# A nanobody against a phage gp6-like head-tail connector protein

The starting design is a nanobody that lies across a helical stretch of its target, the phage gp6-like head-tail connector protein from Paraferrimonas haliotis. All structures and outcomes here come from a prediction model, and real binding may differ.

Target sequence: MITIRALQPRLNDLSNAGMQKLMINLETVKKQVHIEDDDTEHDVLLGVYISAAKKHVADYLNRTVYWPEDIKPEESLRPEHWMDANEPCELAGLLVIAHWFANRESVVVGTITSEVPQGFKALLNPYRIINV

Starting nanobody: QVQLVESGGGLVQAGGSLRLSCAASGRTFSNYTIGWFRQAPGKEREFVAAIILSIDKTYYADSVKGRFTISRDNAKNTVYLQMNSLKPEDTAVYYCAALGNGLDIDDPEEYDYWGQGTQVTVSS

Backbone model:
Amino acid sequence: MITIRALQPRLNDLSNAGMQKLMINLETVKKQVHIEDDDTEHDVLLGVYISAAKKHVADYLNRTVYWPEDIKPEESLRPEHWMDANEPCELAGLLVIAHWFANRESVVVGTITSEVPQGFKALLNPYRIINV
Amino acid sequence: QVQLVESGGGLVQAGGSLRLSCAASGRTFSNYTIGWFRQAPGKEREFVAAIILSIDKTYYADSVKGRFTISRDNAKNTVYLQMNSLKPEDTAVYYCAALGNGLDIDDPEEYDYWGQGTQVTVSS
Repeated sequence: MITIRALQPRLNDLSNAGMQKLMINLETVKKQVHIEDDDTEHDVLLGVYISAAKKHVADYLNRTVYWPEDIKPEESLRPEHWMDANEPCELAGLLVIAHWFANRESVVVGTITSEVPQGFKALLNPYRIINV
Repeated sequence: QVQLVESGGGLVQAGGSLRLSCAASGRTFSNYTIGWFRQAPGKEREFVAAIILSIDKTYYADSVKGRFTISRDNAKNTVYLQMNSLKPEDTAVYYCAALGNGLDIDDPEEYDYWGQGTQVTVSS
């Protein structure tokens, strides 16, 4: 097997381990926030926002969420109530990233994980695990 | 939290190549920026290269552009630093490090987790 290492997402057929297209990826985020694909000024910030958004989605759901790029442990080792990321997870992530980006002049990096738009909850509520 | 272990260091002649590995433990590997830093005796740690895993983008210090390539293998939860055309001035202890929320990917003070380091020695 000859594997070409690349610095971009690519299709993968390594056994049980995938090169996966990132579900929330920079190209999609730039479209969401209305930035040209070749505008790299905000790449580092958007990378931080993508990571924070994935964490926010999981925290709100009160579940472990596996995104396509994640490596899942054996099913017997996975946390209770785990789930794969689905389209509502992706959309909720994109919504919160767009919200943070629109307010980036007033948002301190340490506080970006505390505020979410209304659509975020509506998208995720059907999948949420609520502690009693 | 994440634990990082470097490997692949050694002695190599100028013009040669080495590949360093940074193996991570933890399910949240894809949420980090992974940076490589190096420290030569009597010098401060300096930025070498980084990959922002959430967007799959790479950055390099000017001194290594064109010679070093950072890459990832998601199946092994590992980041690699391929070092080609090595020079004696590349001699240093190389560290991988993980950055969660910081924005200054070339600032070692921003990185939360560090490996133990691996020695790279380039002989003339």

Residues are numbered sequentially along each chain, without an antibody numbering scheme. In the nanobody's CDR2, I52 rests on target V44, and I55 sits against target L26, D43 and G47. Binder S54 hydrogen bonds to the backbone of target G47 and touches I50, while binder K57 forms a salt bridge with target D43.

From CDR3, L103 covers target L45, V48 and V109, and I105 meets target V44. In CDR1, N31 makes a backbone hydrogen bond to target S51, while R27 and S30 reach a target loop, R27 at Y66 and P73 and S30 at D70.

Each mutant is built on the working design, the best so far, and compared with it. Mutations always refer to the nanobody.

## CDR2 beside target G47

S54D ranks worse. The serine bonds to the backbone of target G47 and leans on I50, whereas with aspartate the model cannot place the nanobody reliably. Aspartate normally cannot donate a hydrogen bond, so it may be a poor partner for a backbone carbonyl.

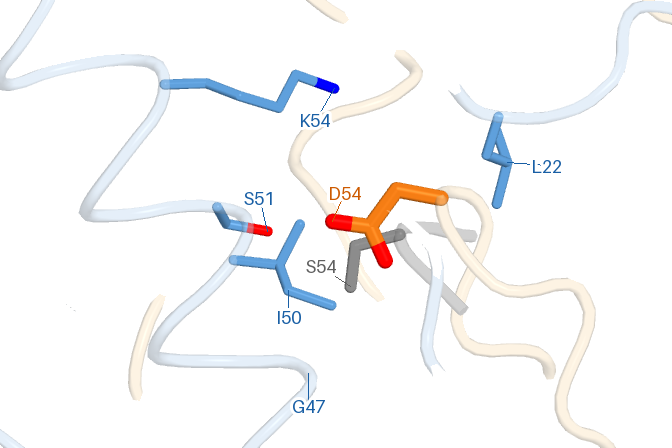
S54D laid onto the earlier design's pose near target G47, I50, S51 and K54, with the old side chain gray, the new one orange and target residues blue. The close-ups each come from a single predicted structure, whose polar contacts are dashed; only those that persist from model to model count as bonds in the text.

S54G is expected to hurt. Glycine has no side chain to bond with target G47 or touch I50, and no dependable arrangement of the complex emerges. The serine side chain seems to be doing useful work.

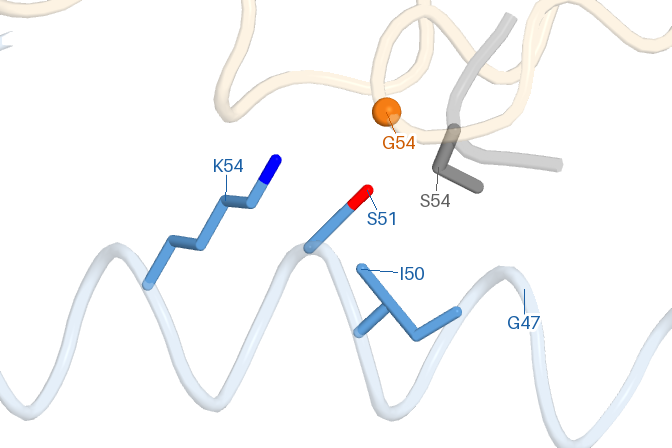
S54G beside target G47, I50, S51 and K54.

With S54N, predicted affinity rises. Asparagine keeps the bond to the backbone of target G47, lies against that residue and adds a hydrogen bond to target S51. The pose shifts, and binder L103 loses contact with target V48. An amide is close to aspartate in size but is neutral and can both donate and accept, which probably suits this spot. S54N enters the working design.

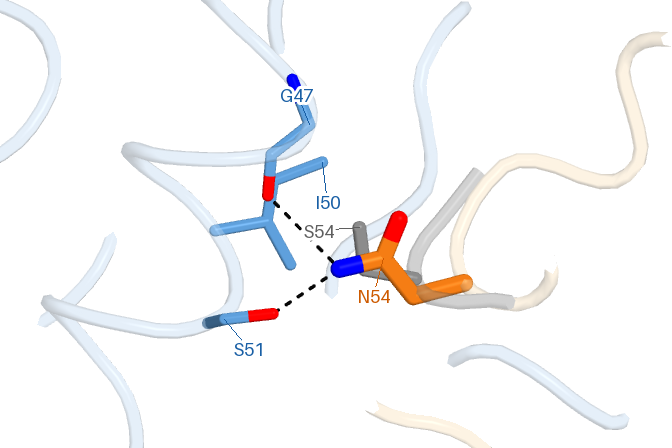
S54N with target G47, I50 and S51.

## CDR3 along the helix

G102Y ranks far worse. The glycine only grazes target V44 and V48, and the tyrosine mutant has no trustworthy docked position. A large ring may not fit here, or it may change the shape of the loop.

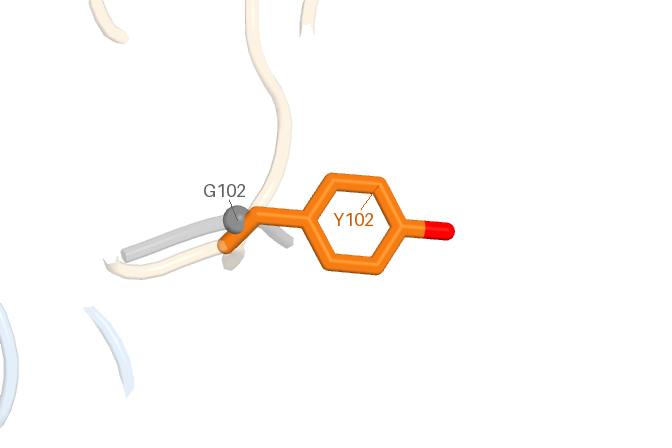
G102Y laid onto the earlier design's pose, with no target residue close enough to be drawn.

G100Y is predicted to boost binding. The glycine has no consistent contact with the target, and the tyrosine just brushes target S51. So light a touch does not explain the gain, though replacing a flexible glycine might steady CDR3. The working design now carries S54N and G100Y.

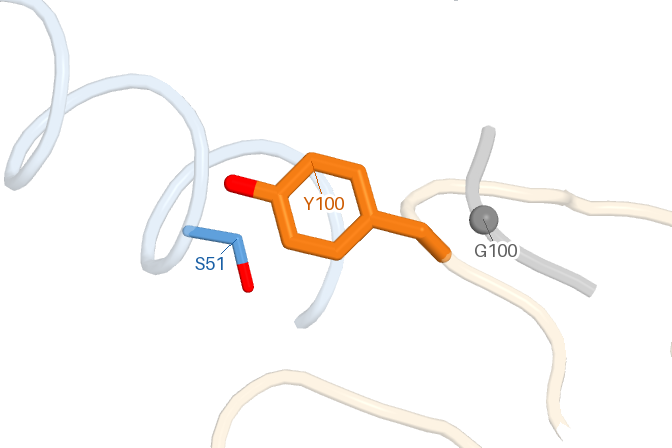
G100Y near target S51.

L103D makes predicted affinity fall steeply. In the working design the leucine covers target V44, L45 and V109, but with aspartate the model finds no convincing complex. Burying a charge against these hydrocarbon side chains would mean shedding water with no polar partner in return.

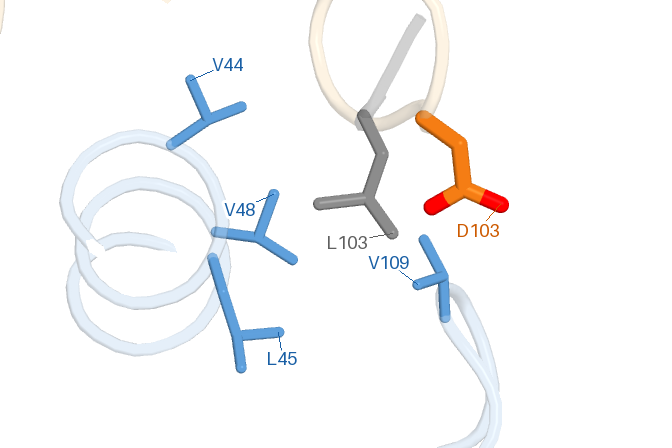
L103D laid onto the earlier design's pose, facing target V44, L45, V48 and V109.

## CDR2 from target D43 to S51

Y59N is predicted to diminish binding. The tyrosine lightly touches target D43 and V44, and asparagine keeps no regular contact. As the pose shifts, binder N54 loses its bond to target S51, binder K57 leaves target L26 and presses against D43, and binder L103 regains target V48. The ring may help hold the nanobody at a favorable angle despite its small footprint.

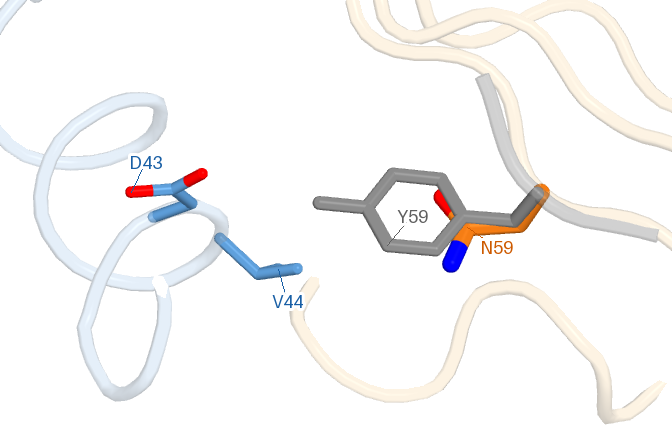
Y59N next to target D43 and V44.

For I55F, the ranking is much worse. Isoleucine nestles among target L26, D43 and G47, while phenylalanine leaves the nanobody's placement uncertain. Both are hydrophobic, so shape is the likely problem: a long, rigid ring may not fit the space.

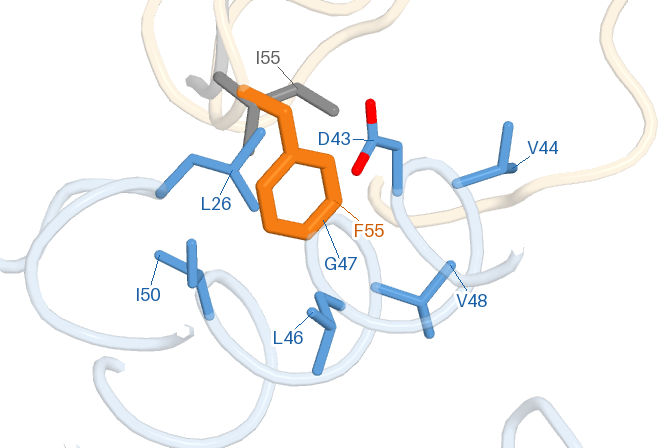
I55F laid onto the earlier design's pose among target residues including L26, D43, G47 and I50.

N54Y lowers predicted affinity. Tyrosine lies against target G47 and S51 but makes neither of the asparagine's hydrogen bonds. Binder N101 gains contact with target S51 and binder L103 with target V48, which is not enough to compensate. Together with the earlier mutants at this position, this suggests a preference for a compact, neutral hydrogen bond donor.

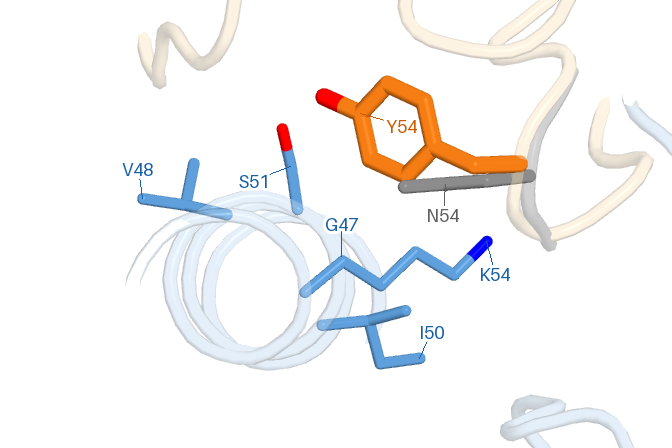
N54Y with target G47, V48, I50, S51 and K54.

Combining I55V with Y100R is expected to hurt badly. Beforehand, I55 contacts target L26, D43 and G47, and Y100 skims target S51. Afterward the model cannot dock the nanobody with any certainty. Valine may underfill its site, and arginine brings positive charge toward a helix bearing target K54 and K55, but the two effects cannot be separated.

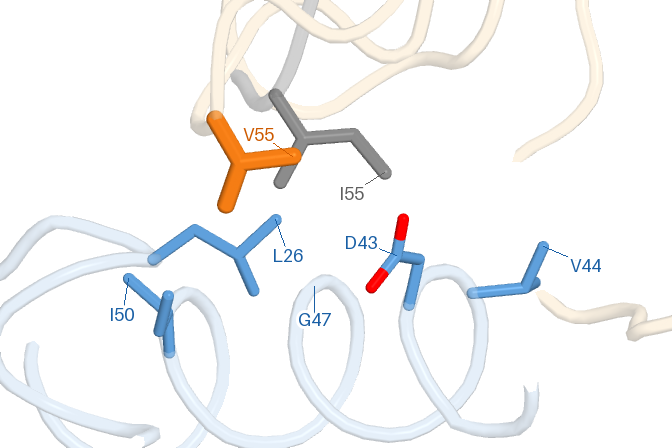
I55V beside target L26, D43, V44, G47 and I50.

## CDR1 and the target loop

R27K leaves the ranking essentially unchanged. In the working design the arginine makes only glancing contact with target T64, Y66, D70 and I71, and lysine has no lasting contact at all. Those touches apparently matter little at this stage, although the positive charge itself goes untested. The working design keeps R27.

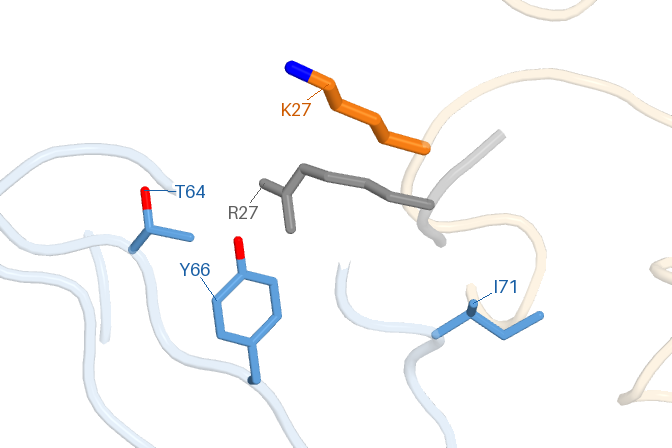
R27K near target T64, Y66 and I71.

## The two sides of the helix, from target V44 to K55

The pair I52F and L103I ranks far worse. Binder I52 and L103 both rest on target V44, with L103 also reaching L45 and V109, and the double mutant yields no reliable complex. A bulkier ring or a branch closer to the backbone could each spoil the fit, so neither mutation can be singled out.

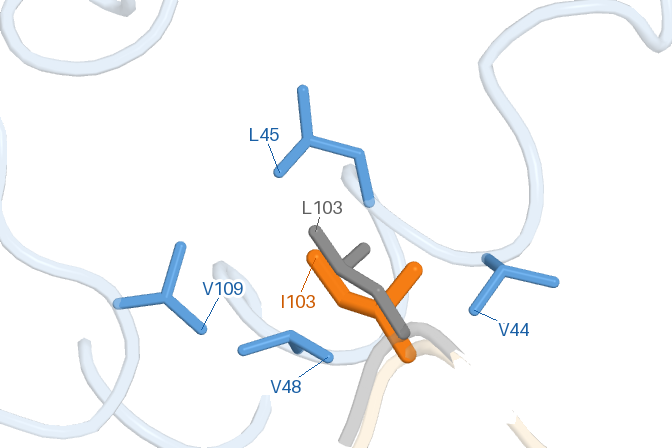
L103I facing target V44, L45, V48 and V109.

N31D together with G102S is expected to help. The asparagine only skirts target S51 and K54, whereas aspartate settles against S51 and forms a salt bridge with K54. Serine at 102 grazes target V44 and V48 just as glycine does, and its small size may be why it is tolerated where tyrosine is not. The pose shifts, and binder N101 gains hydrogen bonds to target S51 and the backbone of G47. The charge pair is a plausible source of the gain, but neither mutation is tested alone. Both join S54N and G100Y in the working design.

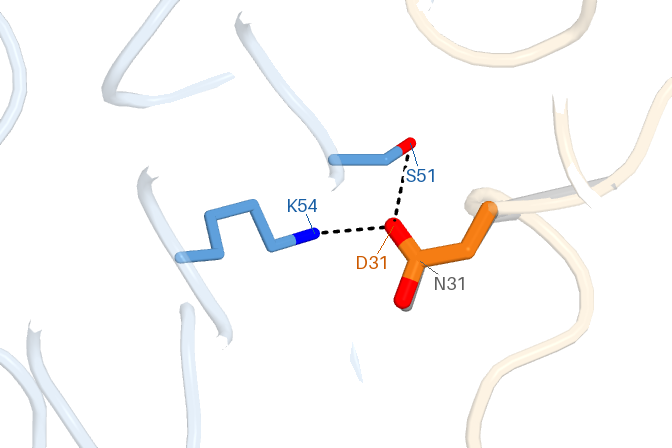
N31D with target S51 and K54, the old binder laid onto the new pose.

Predicted affinity falls with L103A. Leucine now sits on target V44 and L45, while the short alanine only brushes V44 and V48. The pose moves, binder N101 loses its bond to target G47, and framework residue N77 meets target I71. Since both aspartate and alanine fare worse, this patch seems to need nonpolar character and enough reach.

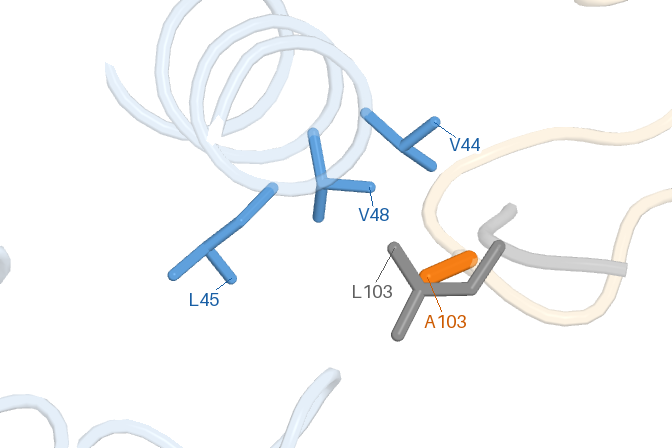
L103A beside target V44, L45 and V48.

N101L ranks better. The asparagine hydrogen bonds to target G47 and S51 and touches V48, and leucine trades these for close contact with target S51 and A52. Elsewhere, binder D31 presses against target K54, binder Y100 against target K55, and binder L103 against target V48. Burying more nonpolar surface, with a snugger fit of the neighbors, probably outweighs the lost hydrogen bonds. N101L is carried forward.

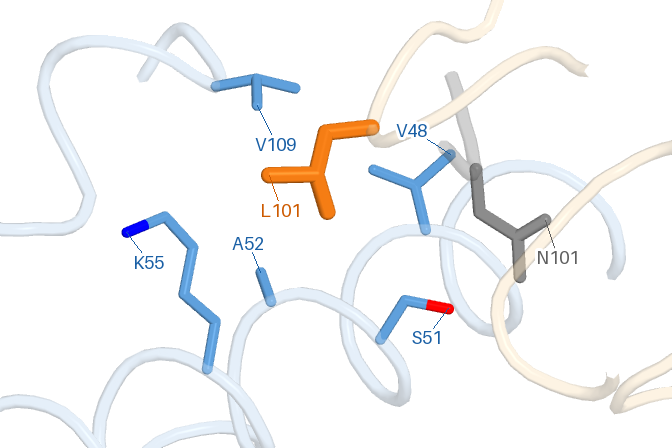
N101L among target V48, S51, A52, K55 and V109, the old binder laid onto the new pose.

## The resulting complex

The best design overall carries N31D, S54N, G100Y, L101 in place of N101, and G102S. It ranks far better than the start, and the model is confident in its interface.

Final nanobody: QVQLVESGGGLVQAGGSLRLSCAASGRTFSDYTIGWFRQAPGKEREFVAAIILNIDKTYYADSVKGRFTISRDNAKNTVYLQMNSLKPEDTAVYYCAALYLSLDIDDPEEYDYWGQGTQVTVSS

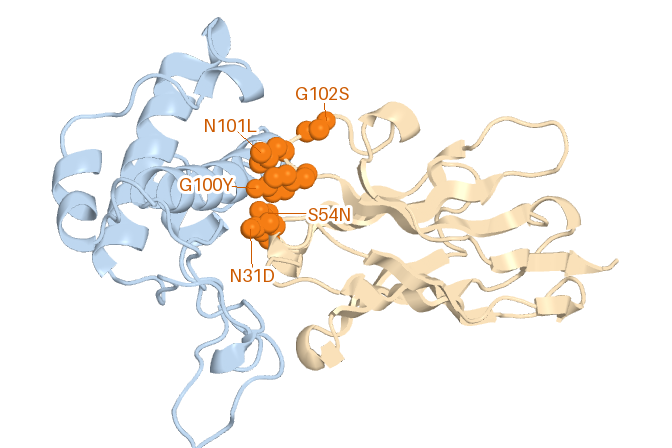
The whole final complex, with the target pale blue, the binder pale orange and the side chains that differ from the start as orange spheres.

## What this target wants from a binder

The predictions favor a binder that covers the target helix from D43 to K55, starting with well-fitted aliphatic side chains. Binder L103 covers target V44, L45 and V48, I52 meets target V44, and I55 sits against target L26 and D43. Further along, leucine at binder 101 is preferred to asparagine over target S51 and A52. Tyrosines are favored on the flanks, with binder Y59 on target V44 and Y100 on target K55.

Among the polar contacts, the predictions favor asparagine at binder 54, bonding to both target G47 and S51. Binder K57 pairs with target D43 and binder D31 with target K54, although K57 is never varied and D31 is tested only alongside S102. Binder R27 ends up against target T64, V65 and Y66, with a salt bridge to D70, but lysine does about as well in the earlier design where it is tried.

The changes to avoid, according to the model, are a charge or a very short side chain at binder 103, a large ring at 55 or 102, asparagine at 59, and aspartate, glycine or tyrosine at 54. I55V with Y100R and I52F with L103I are also strongly disfavored, though only as pairs.